Mutational analysis of a minibinder against a Sulfurimonas DsrE family protein

The binder covered a surface of a DsrE family protein from Sulfurimonas where helices, loops and a strand meet. Several acidic side chains lay there among hydrophobic ones and exposed backbone groups. All structures and outcomes described here were predicted computationally, and none was tested by experiment.

Target sequence: MKKFTFVLLSFCILLFADTEYADPKPSIDNPRQIVFSVTEDSPHALDHILSVANNVLKFYGPEKVEMKIVAYSKGLALLYKRNRTTAVRVDALMQYDVEFVACGNTMRTLNVKKEDLIDGSVIVTAGVVELLESVKAGWIYIKP

Starting binder sequence: SILERIAERMNMEEILQALAALDALDEEVRRILGDSPEYQALSKSIRAILVIAFRKAKREQEAQQQ

In silico complex, binder last:
């Protein structure tokens, strides 16, 4: 009885384990800082980045994580106003302080105007430079 | 929203106090009602507004210290 109960409790604990914070633990003063790149416009690629961002936000909560999503190449489509279902999801994430960045060089190449982008999009000259400088500033780069 | 305007006028210490008060309310609501999706959504929205205001204030403080 006692040995069986101990083994069962130990097994149950292992089955319910979840990801633990690495040290130092995230806080409002020292949040995790994650920068993503998006380069493709397939429905799967756009759904994937938005689902990943939501999962990260759900796990950490808005105070323990800062997220920046940099869209360039075909991935600029993430930020088009005309992609209405995508735009609703982007707007919802922006309300939780997720920053969405458009590559200005891509906009020029594709003849995309600021007015074509979801309000609140941040425009930088070169998306890859935004990624590089974010990593240099201590952000962790993840390609979903 | 009116909460966003209030939060923008708060200093960093006041925001941290508000977040601590929200944490305490979260625990009390969980104790009384259990997990309530409606309350969790409301609490998350309030928390996001306070966090945005905190980060803005922190950036402004850091810019002044350069």
């Amino acid at each position: 009885m006692k040995k069986f109960t101990f083994v069962l409790l130990s097994f149950c604990i292992l089955l319910f384990a979840d990801t633990e914070y690495a040290d130092p633990k995230p806080s409002i003063d020292n949040p995790r800082q994650i920068v993503f790149s998006v380069t493709e416009d397939s429905p799967h690629a756009l759904d994937h980045i938005l689902s990943v961002a939501n999962n990260v936000l759900k796990f950490y909560g808005p105070e323990k994580v800062e997220m920046k999503i940099v869209a360039y190449s075909k991935g600029l489509a993430l930020l088009y106003k005309r992609n209405r279902t995508t735009a609703v999801r982007v707007d919802a994430l922006m309300q939780y302080d997720v920053e969405f960045v458009a590559c200005g060089n891509t906009m020029r190449t594709l003849n995309v105007k600021k007015e074509d982008l979801i309000d609140g999009s941040v425009i930088v000259t070169a998306g890859v430079v935004e990624l590089l400088e974010s990593v240099k500033a201590g952000w962790i780069y993840i390609k979903p | 929203s009116i909460l966003e305007r209030i939060a923008e006028r708060m200093n960093m210490e006041e925001i941290l106090q508000a977040l601590a008060a929200l944490d305490a309310l979260d625990e009390e609501v969980r104790r009384i009602l259990g997990d309530s999706p409606e309350y969790q959504a409301l609490s998350k929205s309030i928390r996001a507004i306070l966090v945005i205001a905190f980060r803005k204030a922190k950036r402004e403080q850091e810019a002044q210290q350069q």

The 66-residue binder engaged the target mainly through its third helix, which reached from target L57 and Y96, across P62 to E66 and D97, to the loop carrying I28 and D29. Its second helix also touched that loop. Each variant was made from, and compared with, the current lead, initially the starting design.

The R55Y variant ranked far lower than the starting design. In helix 3, binder R55 had hydrogen-bonded to the backbone of target P62, E63 and V65, rested against E66 and formed a salt bridge with D97. Tyrosine lacks arginine's charge and its array of hydrogen-bond donors, which may explain why the variant could not be placed reliably on the target.

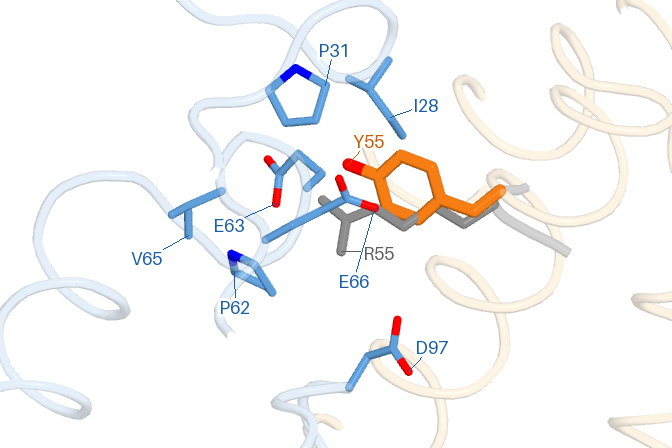
Binder mutation R55Y near target P62, E63, V65, E66 and D97, with the old side chain in gray, the new one in orange and target residues in blue. Here and below, any dashes link polar atoms that lie close in one sampled model; only those that persist from model to model count as bonds in the text.

I52M was predicted to impair binding. Binder I52, in helix 3, had lain against target D97, whereas the methionine variant had no dependable pose. A longer, more flexible side chain may have fitted this spot less well.

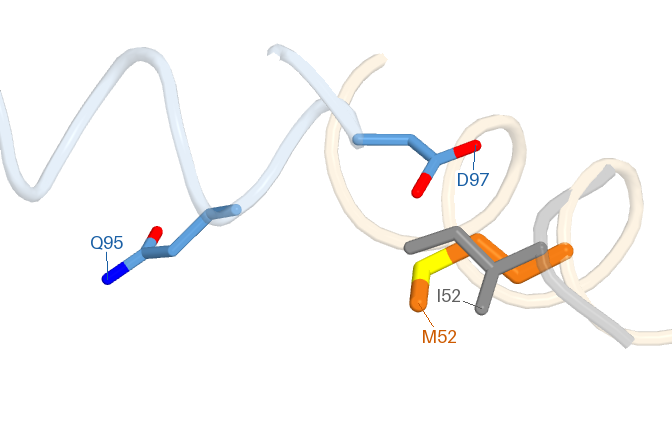
Binder mutation I52M with target Q95 and D97.

With R55V, predicted binding was much weaker. The model found no convincing arrangement of the complex, probably because a short nonpolar side chain could neither hydrogen-bond to the target backbone nor pair with target D97.

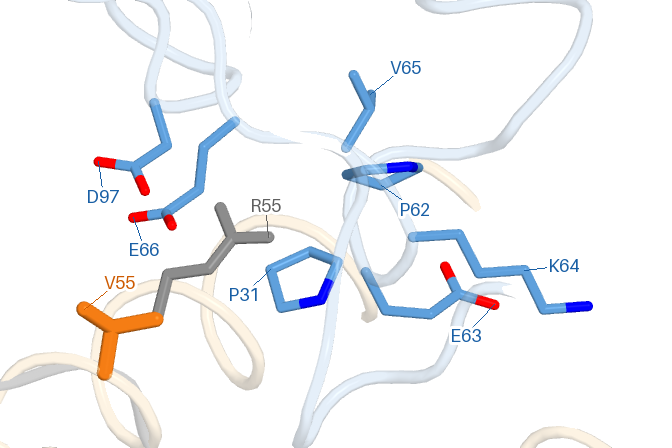
R55V laid onto the earlier design's pose, with target P62, E63, V65, E66 and D97.

A48L made the design less likely to bind, by the model. Binder A48, in helix 3, had sat against target Y96, and with leucine the binder's placement became uncertain. The helix may have passed too close to the target there to admit a bulkier residue.

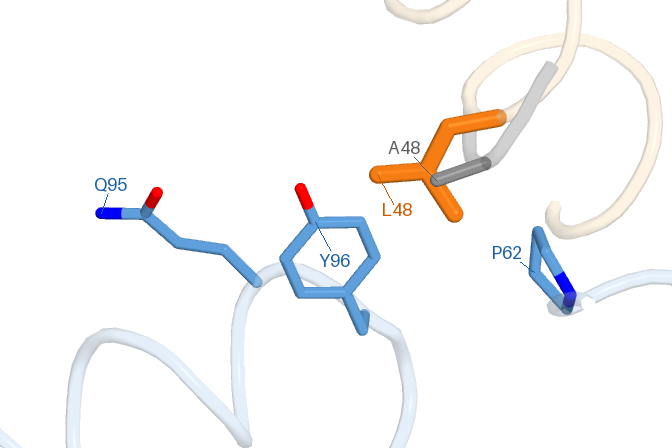
Binder mutation A48L with target P62, Q95 and Y96.

L16R and F54W, made together, improved the modelled interface, and this variant became the current lead. In helix 2, binder L16 had touched target I28, while the new arginine formed a salt bridge with target D29. In helix 3, W54 kept the phenylalanine's contact with target I28, added a hydrogen bond to its backbone and reached D29. Elsewhere, binder K44 met target P62, and binder R47 paired with target E63. Both new side chains plausibly suited this partly hydrophobic, partly acidic loop, but the comparison could not separate their effects.

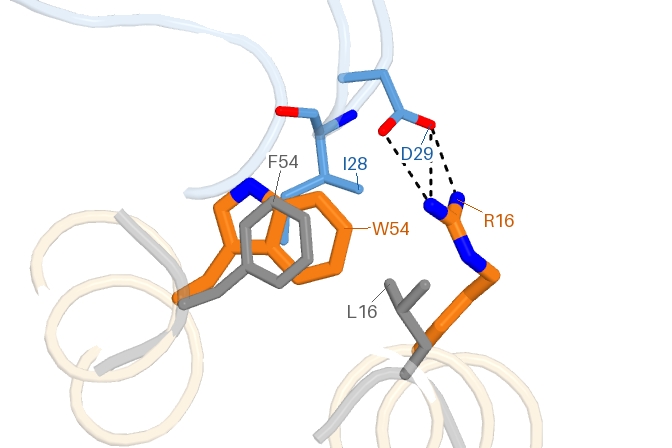
Binder mutations L16R and F54W with target I28 and D29.

Q40E left the ranking essentially unchanged. Neither glutamine nor glutamate at this helix 3 position made a lasting contact with the target, and the mutation was not kept.

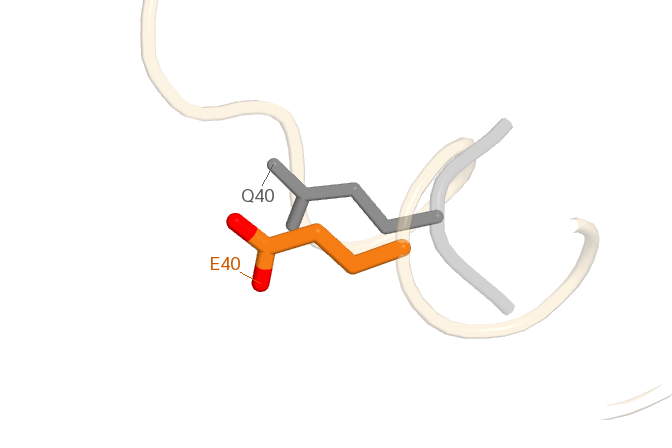
Binder mutation Q40E, with no target residue close enough to be drawn.

The modelled interface deteriorated sharply with R55I. In the current lead, binder R55 had hydrogen-bonded to the backbone of target P62 and V65 and paired with D97. Isoleucine gave no reliable pose, suggesting that hydrophobic bulk could not replace those polar interactions.

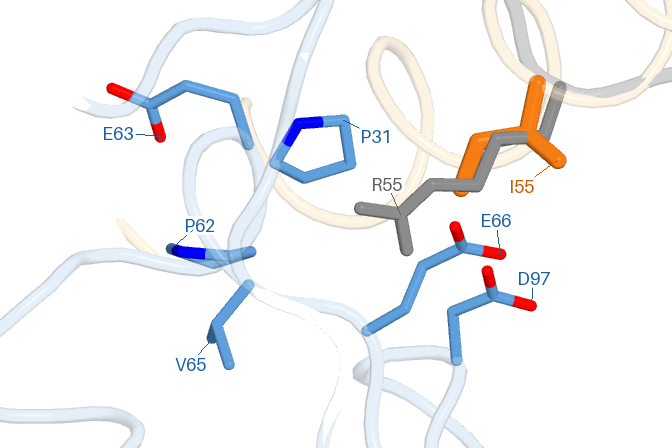
R55I laid onto the earlier design's pose, with target P62, E63, V65, E66 and D97.

The R16W variant ranked lower than the current lead. Tryptophan leaned on target I28 instead of forming the salt bridge with D29, and binder K44 lost its contact with target P62. Charge pairing therefore appeared more useful at position 16 than a large hydrophobic ring.

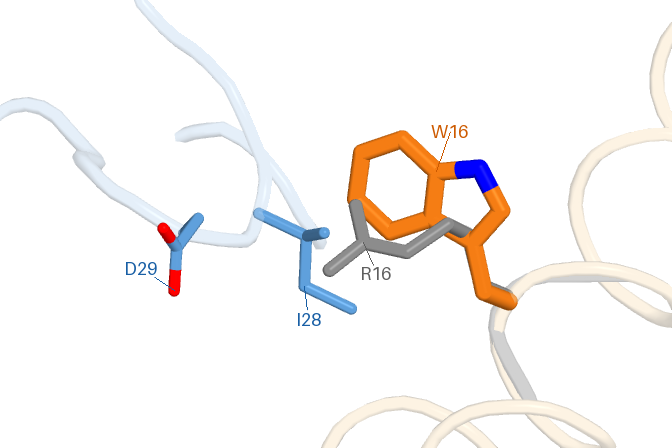
Binder mutation R16W with target I28 and D29.

Predicted binding was about the same with W54Y, so W54 stayed in the current lead. Tyrosine still covered target I28 and D29, but hydrogen-bonded to D29 in place of the I28 backbone. Binder R55 also gained a hydrogen bond to the backbone of target E63. One aromatic donor apparently substituted for the other.

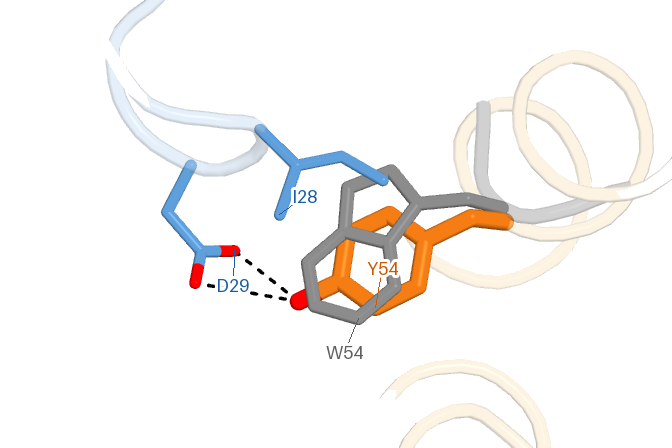
Binder mutation W54Y with target I28 and D29.

Combining W54I with R55I was predicted to impair binding severely. The pair removed both the ring that lay on target I28 and D29 and the arginine that engaged the target backbone and D97, leaving no trustworthy pose. Because R55I alone had already caused a large drop, the share of W54I could not be judged.

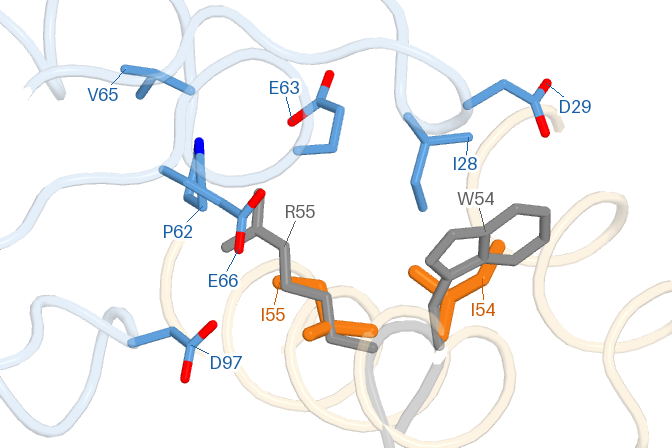
W54I and R55I laid onto the earlier design's pose, with target I28, D29, P62, V65 and D97.

The V51A variant ranked higher and became the current lead. Binder V51, in helix 3, had contacted target P62 and E63. Alanine touched only E63, and binder L19 in helix 2 now reached that residue too. The smaller side chain may have let both helices settle more comfortably on the target.

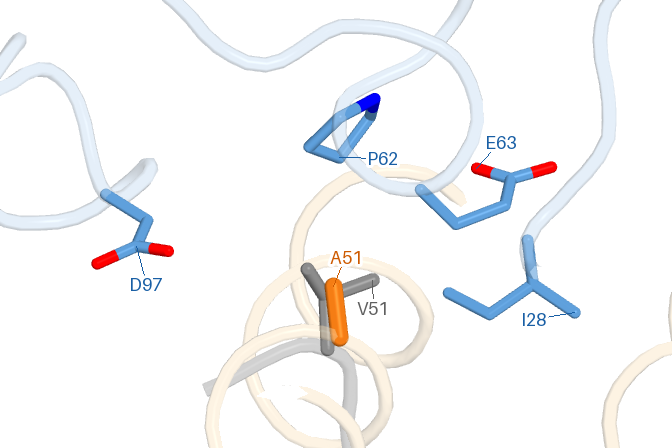
Binder mutation V51A with target I28, P62, E63 and D97.

With W54F, which restored the starting residue, predicted binding was stronger, and this variant took over as the current lead. Phenylalanine stayed against target I28 but gave up the backbone hydrogen bond and the D29 contact. Meanwhile, binder R16 came to rest against target D29, and binder R55 gained a hydrogen bond to the backbone of target E63. The smaller ring may have allowed these adjustments, and the tryptophan's hydrogen bond was evidently dispensable in this background.

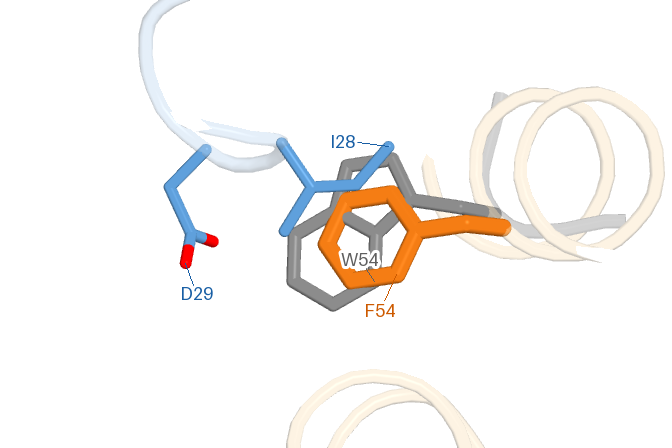
Binder mutation W54F with target I28 and D29.

The modelled interface deteriorated with F54P. Proline had no persistent target contact to replace the ring's packing on target I28, and binder R16 no longer packed against target D29. A new contact between binder M12 and target I28 and a salt bridge between binder R59 and target D97 did not compensate. Proline may also have distorted helix 3.

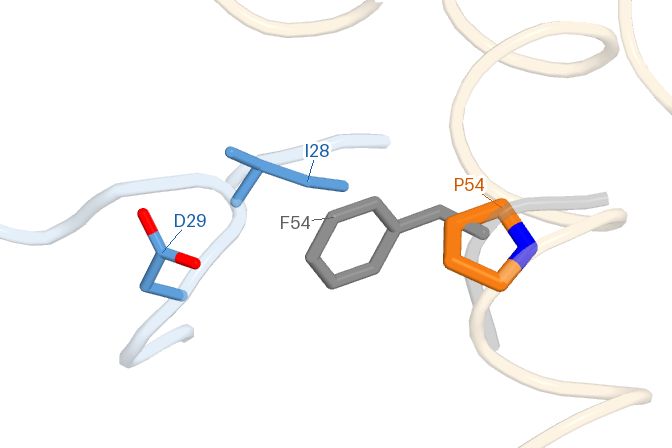
Binder mutation F54P with target I28 and D29.

Q40E, now made in the current lead, again had no appreciable effect on predicted binding. The position stayed out of regular contact with the target, and glutamine was retained.

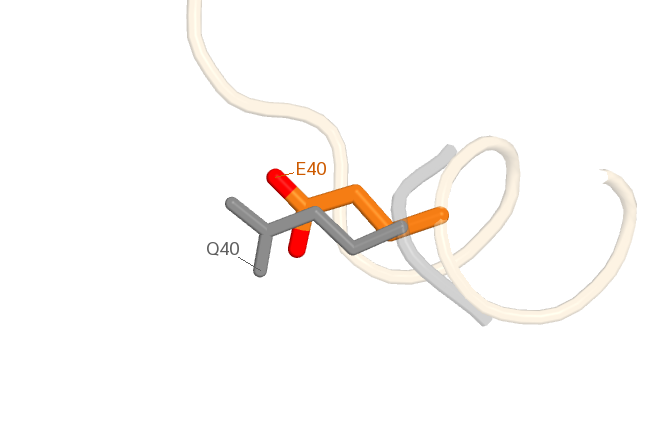
Binder mutation Q40E, with no target residue near enough to appear.

By the model, the F54I variant was far less likely to bind. Isoleucine still touched target I28, and binder K58 gained a hydrogen bond to that residue's backbone, while binder R55 lost its bond to the backbone of target E63. A branched side chain may have fitted less well than a flat ring, but the contacts did not explain the size of the drop.

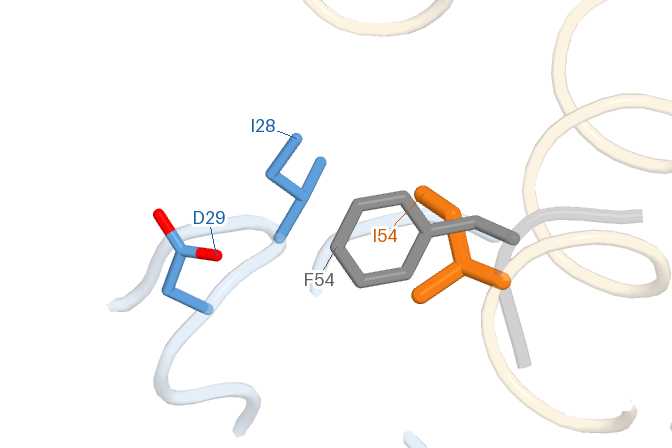
Binder mutation F54I with target I28 and D29.

F54D gave weaker predicted binding. Aspartate remained in contact with target I28 but placed a negative charge beside target D29, a likely source of repulsion. Binder R16 shifted its packing from target D29 to I28, and binder R55 lost its hydrogen bond to the backbone of target E63. Binder K58 bonded to the backbone of target I28 and paired with D29, without offsetting the losses.

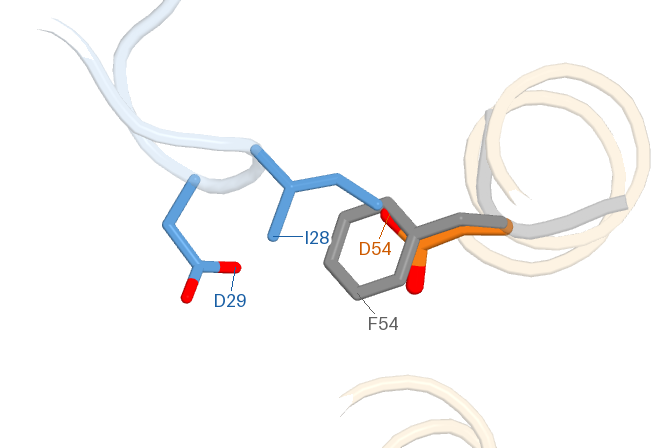
Binder mutation F54D with target I28 and D29.

The I52T variant ranked far lower than the current lead. Threonine only grazed target D97, against which isoleucine had packed. Binder R55 lost its hydrogen bond to the backbone of target E63, although binder F54 gained a contact with target D29. Together with I52M, this suggested that both the size and the shape of isoleucine mattered here.

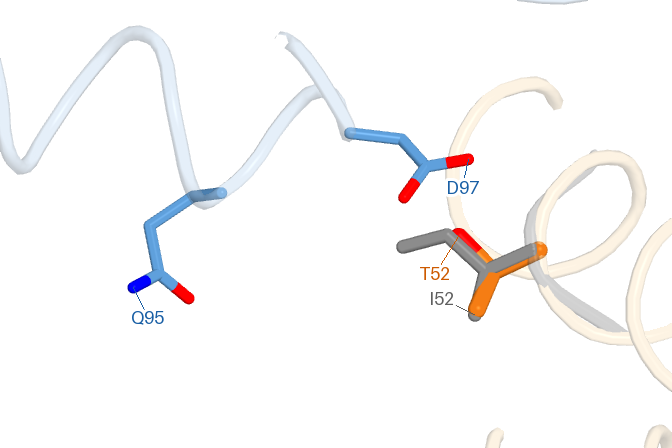
Binder mutation I52T with target Q95 and D97.

The best design overall was the lead obtained with W54F, which differed from the start only by L16R and V51A. It ranked far higher than the starting design, and its interface was predicted with confidence.

Final binder sequence: SILERIAERMNMEEIRQALAALDALDEEVRRILGDSPEYQALSKSIRAILAIAFRKAKREQEAQQQ

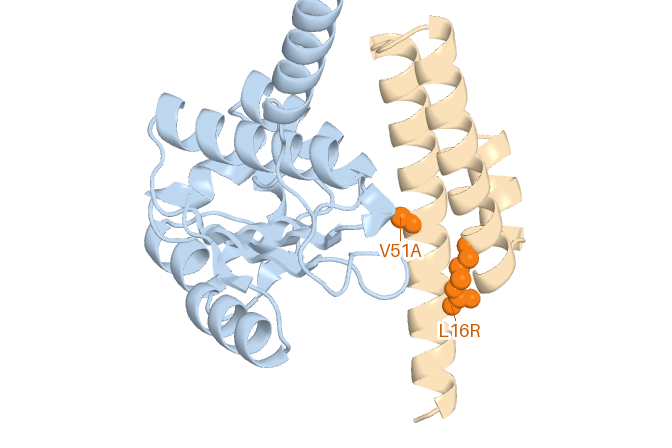
The whole final complex, with the target in pale blue, the binder in pale orange and the side chains that differ from the start as orange spheres.

The predictions favored a binder built around arginine at position 55, which in the final design hydrogen-bonded to the backbone of target P62, E63 and V65 and formed salt bridges with E66 and D97. Around it, they favored alanine at binder positions 48 and 51, where helix 3 passed target Y96, P62 and E63, and isoleucine at 52 against target D97. At the target loop, they favored arginine at binder position 16 to pair with D29 and an aromatic ring at 54, preferably phenylalanine, to cover I28. Binder L19, K44 and R47 also lined the interface but were not varied, and glutamine or glutamate served equally at 40. The changes to avoid, by the model, were replacing R55, placing tryptophan at 16, adding bulk at 48 or 51, exchanging I52 for a longer or a smaller polar residue, and putting isoleucine, proline or aspartate at 54.